Scientist: The surface this nanobody covers on MC120L, a Molluscipoxvirus protein, is mostly an acidic loop, with a neighbouring strand and helix.

The target is MFVADNTLLLLPRGTPWPSGLTAGGRVLTPFNARAYVHVAHTDEPFDVDERVPAVCMVNPTYEQLLRTCVFLRRRRWGGELRLLLERRRDAQPFCG

The starting binder, numbered sequentially along its chain, is QVQLQESGGGLVQAGGSLRLSCAASGRTSSISLMGWFRQAPGKEREFVAAINWRGGSTYDADSVKGRFAISRDNAKNTVYLQMNSLKPEDTAVYYCAANEYPYGIAHPDNYKYWGQGTQVTVSS

Structure prediction before any mutation:
Amino acid sequence: MFVADNTLLLLPRGTPWPSGLTAGGRVLTPFNARAYVHVAHTDEPFDVDERVPAVCMVNPTYEQLLRTCVFLRRRRWGGELRLLLERRRDAQPFCG
Amino acid sequence: QVQLQESGGGLVQAGGSLRLSCAASGRTSSISLMGWFRQAPGKEREFVAAINWRGGSTYDADSVKGRFAISRDNAKNTVYLQMNSLKPEDTAVYYCAANEYPYGIAHPDNYKYWGQGTQVTVSS
């Protein structure tokens, strides 16, 4: 799955780093990711602004997804919300 | 570069109050997020509170909600942490931190700039 530079990546806590993420022509690892994307955890505070072209949630629960959609709508953020599901690597927009 | 200088730490009785200050200098126009972390001996650095300079939104950890309040003085490039109803478990070194982006507010790896820390000690 390819993500744009400055994508905000939302990771679940306590799970391995997702495989198959690329940005800037490179496979993202825990050691190189912050050179291309922003990293936060799904259940921790985060924010967005116009400099973030996309938010990518990794394996969110339904509640986490709904809460994030509500938050992004409240911010009037115009970027793309994407999902990376471990069994399905072709993420699709769910809101926005 | 951005430099951060904390002040206002010290010794206080339980139930008391302190106000921490963090003055930012240098290329401050690029800063969108400023906040406070704390670290007690033998523990990991813990998020306390932050403010998004571009929108004024504030965030606080559940452990300090209702007791601590973050604010800013735009004219002085300074953020404040008002700490009320202090408890012995609030004893820690408090660090000011800042970043160019307001994303991942509670994660210390997302903060590019750090102060040297100021000790807060709450006696029983």

Colleague: Its CDR2 and CDR3 meet the target's E44 to V52 loop, and CDR3 also reaches target H38 on the strand and R34 on the helix. All structures here are computed, and each change's effect is inferred from a prediction rather than measured. Each mutant is built on and compared with the best design so far, the template.

Scientist: What happens with N52H in CDR2, plus E100W and I105H in CDR3?

Colleague: The mutant ranks worse. In the template, binder N52 hydrogen-bonds to target D47, E100's backbone bonds to target R51, and I105 rests against target P45 and F46. The mutant has no reliable placement, so new contacts are unknown.

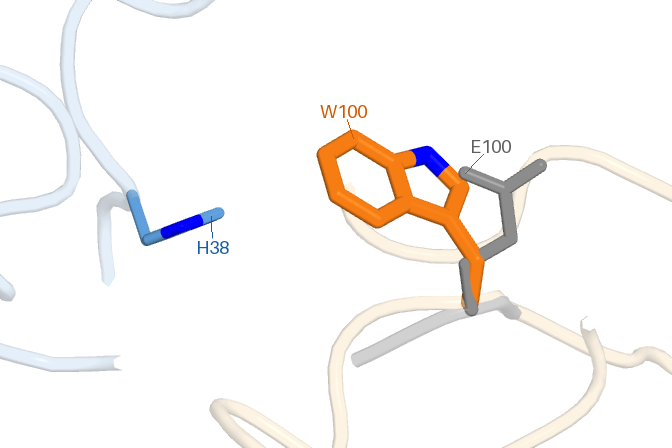
E100W is overlaid on the template's pose near target H38, with the old side chain gray, the new orange and the target blue. Dashes in these pictures mark polar contacts in a single prediction; only those that persist from model to model count as bonds in the text.

Scientist: And Y101R with H107S, both in CDR3?

Colleague: That ranks better and becomes the template. Arginine keeps tyrosine's contacts with target H38 and R51 and adds a hydrogen bond to H38, which may offset having a like charge near R51. Binder 107 is peripheral either way, but neither substitution is tested alone.

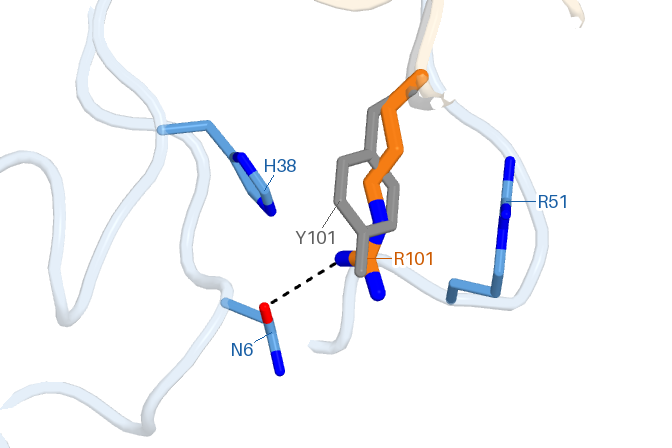
Y101R is shown with target N6, H38 and R51.

Scientist: What about R54G in CDR2, with P102K and D109N in CDR3?

Colleague: Far worse, with no dependable pose. Glycine cannot keep binder R54's salt bridges to target D49 and E50. Replacing P102, whose backbone bonds to target D47, may also loosen CDR3. Binder D109 only grazes target R34.

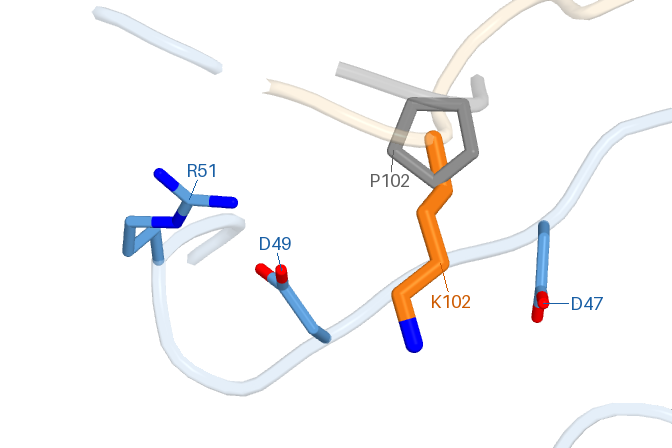
P102K appears beside target D47, D49 and R51.

Scientist: How do E100I and I105E fare?

Colleague: They rank far worse, and the binder's position is uncertain. Its E100 hardly meets target R51 in this template. I105E is the likelier problem, since it offers a charge to the nonpolar target P45 and F46, within an acidic loop.

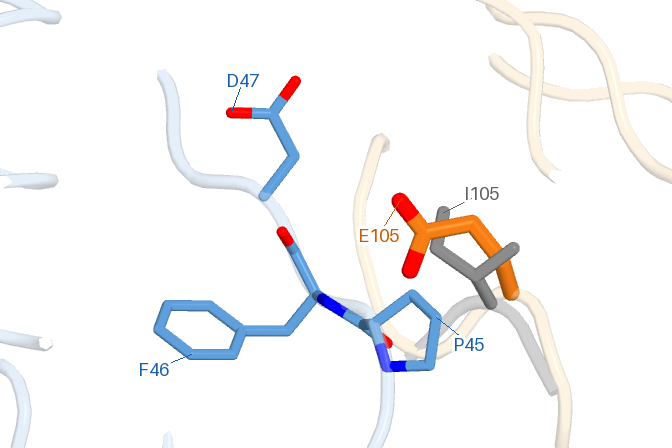
I105E is overlaid on the template's pose by target P45, F46 and D47.

Scientist: Take S32G in CDR1, Y59H in CDR2 and R101K.

Colleague: This ranks better, and all three carry forward. Binder 32 gives up a marginal contact with target R51, and histidine lies against target P45 as tyrosine did. Lysine still touches target H38 but loses the hydrogen bond, and binder P102 loses its backbone bond to target D47. The contacts don't explain the gain.

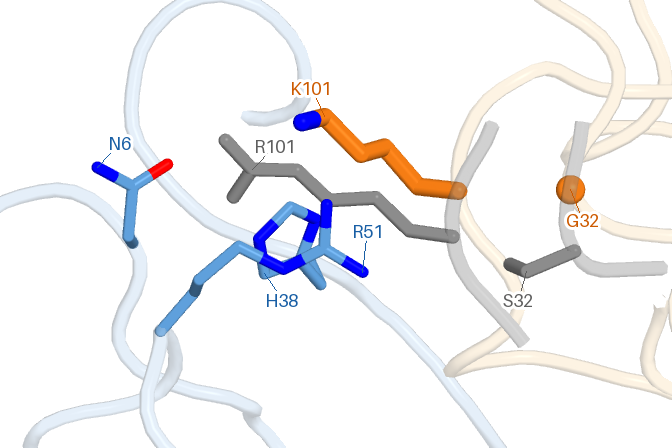
R101K and S32G are drawn with target N6, H38 and R51.

Scientist: Suppose we combine H59A and I105M with A106W in CDR3?

Colleague: The result is far worse, without a trustworthy pose. In the template these binder positions cover target E44, P45 and F46. Losing a ring, swapping a branched side chain for a flexible one, or adding bulk could each spoil that fit.

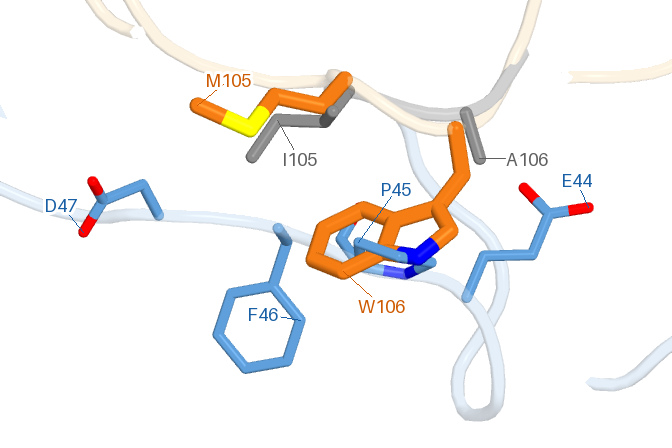
A106W and I105M are overlaid on the template's pose along target E44 to D47.

Scientist: What of H59W, with G104E and N110S in CDR3?

Colleague: It ranks better and is the new template. The broader tryptophan reaches target D47 as well as P45. Where glycine made only glancing contact, binder E104 forms a salt bridge with target R34 and a hydrogen bond to target V39's backbone. Binder 110 loses its bonds to those same partners, so the job seems to change hands. Binder I105 also loses its backbone bond to target P45.

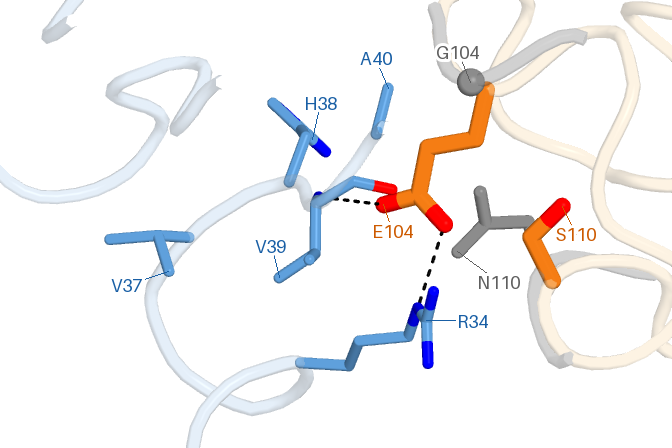
G104E and N110S face target R34, H38, V39 and A40.

Scientist: And P102D with I105Q?

Colleague: That pair ranks far worse and cannot be placed reliably. Aspartate would sit near the target's acidic D47 and D49, which proline only brushes. Glutamine would put a polar group against target P45 and F46. Either could hurt.

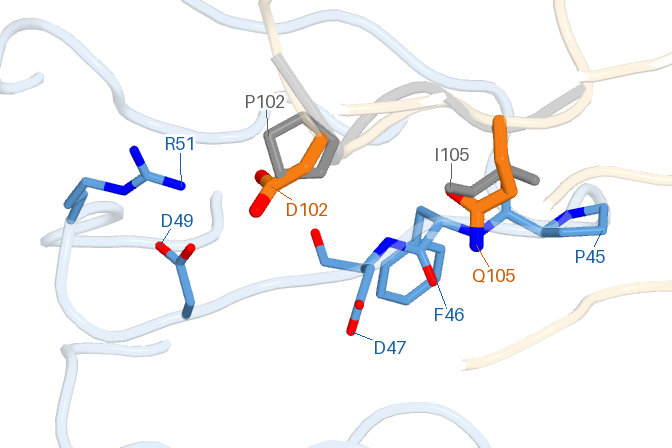
I105Q and P102D are overlaid on the template's pose near target P45, F46, D47, D49 and R51.

Scientist: How about R54K, A106W and D109S?

Colleague: Again far worse, with an unresolved pose. Lysine keeps the charge behind binder R54's salt bridge to target D49, though with less reach. Binder D109 is marginal. Tryptophan may be too large where alanine fits against target E44 and P45.

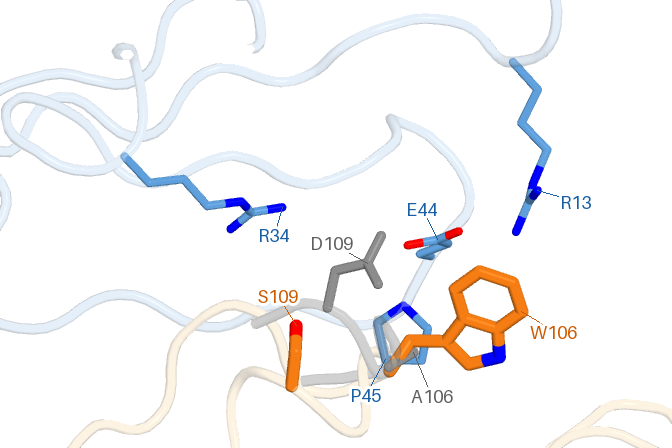
A106W and D109S are shown with target R13, R34, E44 and P45.

Scientist: What do N52Q and A106S do?

Colleague: They rank far worse. Yet glutamine turns a faint contact with target D47 into a hydrogen bond, and serine bonds to target E44 while still touching P45. The contacts don't account for the drop, although exposed polar groups can already bond to water, so new bonds need not help.

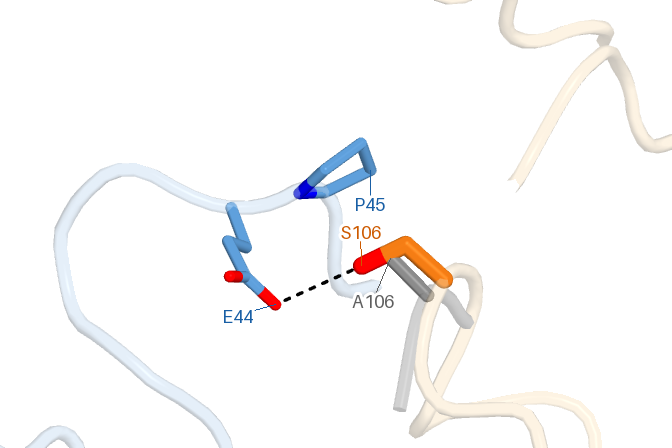
A106S sits beside target E44 and P45.

Scientist: Consider S57T in CDR2, with P102Y and S107P.

Colleague: This mutant ranks far worse, and its placement is doubtful. All three binder positions touch the target only lightly: 57 at R75, 102 around D49, and 107 at R34. Removing one proline and adding another may reshape CDR3.

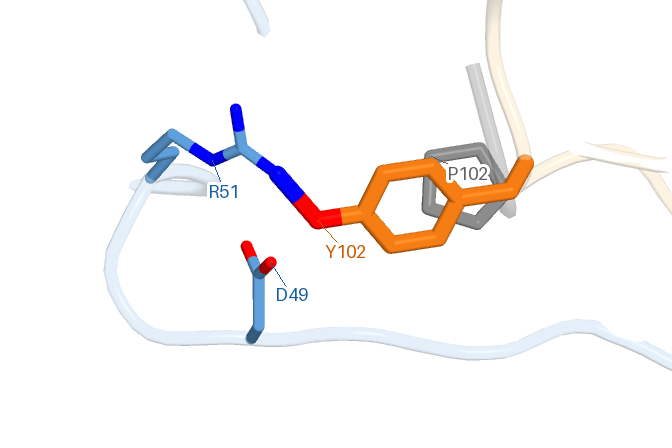
P102Y is drawn near target D49 and R51.

Scientist: And P102H with S107N?

Colleague: Far worse is the prediction. Histidine gains contact with target D47 and a hydrogen bond to D49, while asparagine makes no lasting contact. Meanwhile binder Y103 loses its packing against target D47 and its bond to R51, and binder E104 loses packing against target R34. Proline's value may lie in positioning its neighbours.

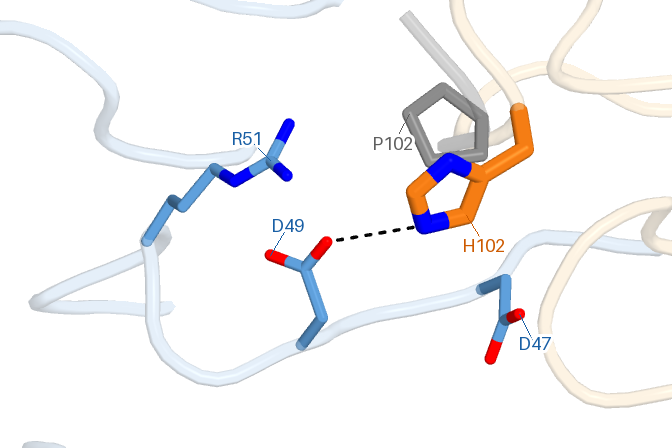
P102H is shown with target D47, D49 and R51.

Scientist: Where do S57E, K101R and P102D land together?

Colleague: They rank worse. Glutamate forms a salt bridge with target R74, and arginine leaves target H38 to pair with D49 and E50. Aspartate scarcely meets target D47, and binder E104 and A106 lose packing against target R34 and E44. The new salt bridges apparently don't make up for the altered CDR3 fit.

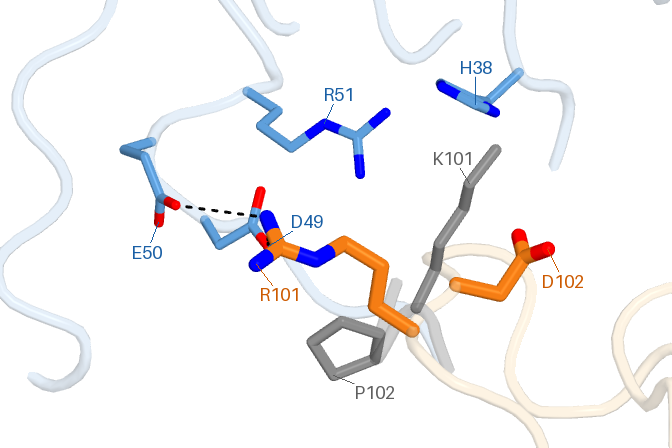
K101R and P102D appear near target H38, D49, E50 and R51, with the old binder laid onto the new pose.

Scientist: What about K101Y and I105Y?

Colleague: The mutant ranks far worse. Binder Y101 adds target R51 and V52 to its H38 contact, and Y105 keeps target P45 and F46, regaining the backbone bond. But the pose shifts. Although binder N52 and R54 gain contacts, W59 leaves target P45, and Y103 loses target V48 and its backbone bond to D47. The extra bulk may displace them.

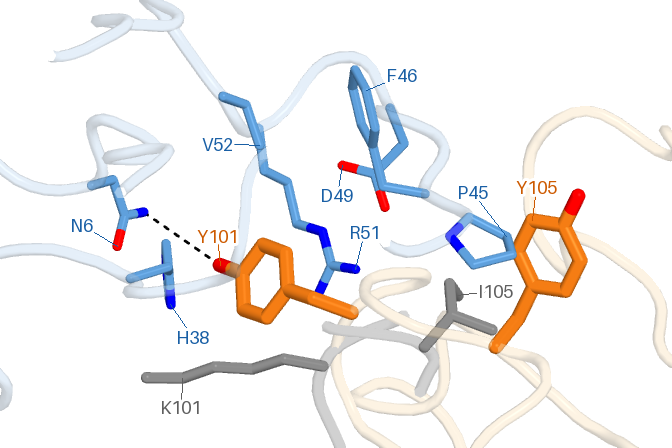
K101Y and I105Y are shown with target H38, P45, F46, R51 and V52.

Scientist: And G55S in CDR2 with E104A?

Colleague: This ranks better, so it becomes the template. Binder 55 has no stable contact before or after. Alanine gives up the salt bridge to target R34 and the bond to V39, nestling against target A40 instead, and binder I105 recovers its backbone bond to target P45. A small side chain may let CDR3 settle, though serine could contribute indirectly.

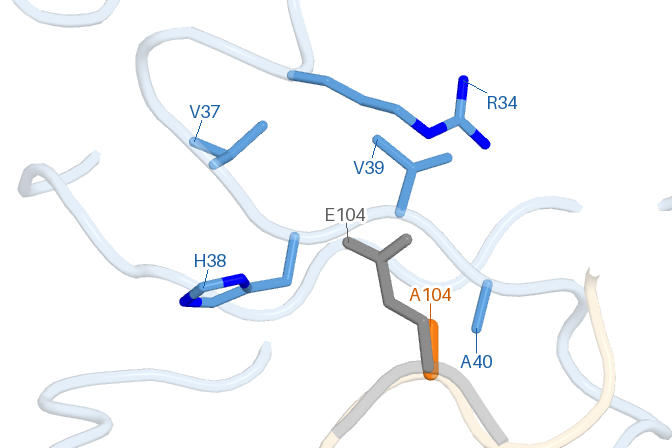
E104A is drawn with target R34, H38, V39 and A40.

Scientist: How does K101L do with Y103M and I105Y?

Colleague: It ranks far worse. Leucine trades target H38 for N6, R51 and V52. Methionine keeps the backbone bond to target D47 but loses tyrosine's hydrogen bonds to D49 and R51. Binder Y105 stays against target P45 and F46 without the backbone bond. Binder E100 and P102 gain contacts, but W59 and A106 lose target P45 and E44 respectively, suggesting a poorer overall fit.

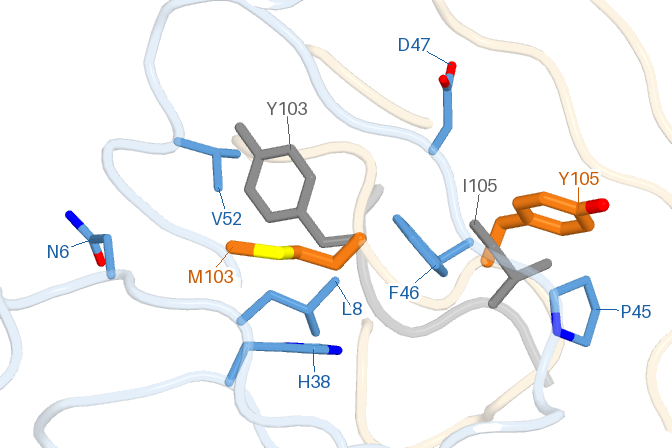
Y103M and I105Y are shown with target L8, H38, P45, F46, D47 and V52.

Scientist: Which design is best overall?

Colleague: The template carrying S32G, G55S, Y59W, Y101K, G104A, H107S and N110S. It ranks far better than the start, with a confidently predicted interface.

Its sequence is QVQLQESGGGLVQAGGSLRLSCAASGRTSSIGLMGWFRQAPGKEREFVAAINWRSGSTWDADSVKGRFAISRDNAKNTVYLQMNSLKPEDTAVYYCAANEKPYAIASPDSYKYWGQGTQVTVSS

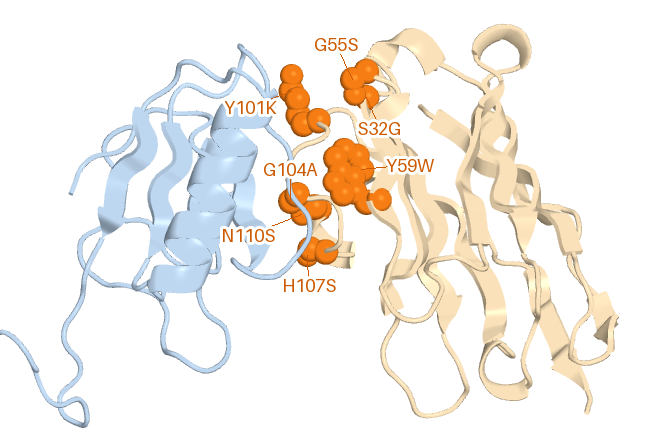
The final complex shows the target in pale blue, the binder in pale orange and the changed side chains as orange spheres.

Scientist: So what does this target want from a binder?

Colleague: The predictions favor a close fit along its acidic loop. Binder Y103 is central, laying its ring against target H38 and the loop while hydrogen-bonding to D47, D49 and R51. Compact, nonpolar I105 covers target P45 and F46, flanked by small alanines at 104 and 106, with proline at 102 probably holding the shape. Binder K101 leans on target H38. In CDR2, they favor a broad aromatic at 59 over target P45, asparagine at 52 for target D47, and arginine at 54 for target D49 and E50.

They disfavor replacing binder P102 or I105, enlarging A106, and adding polar contacts at the expense of CDR3's fit. Because substitutions always come in groups, each of these preferences is an inference.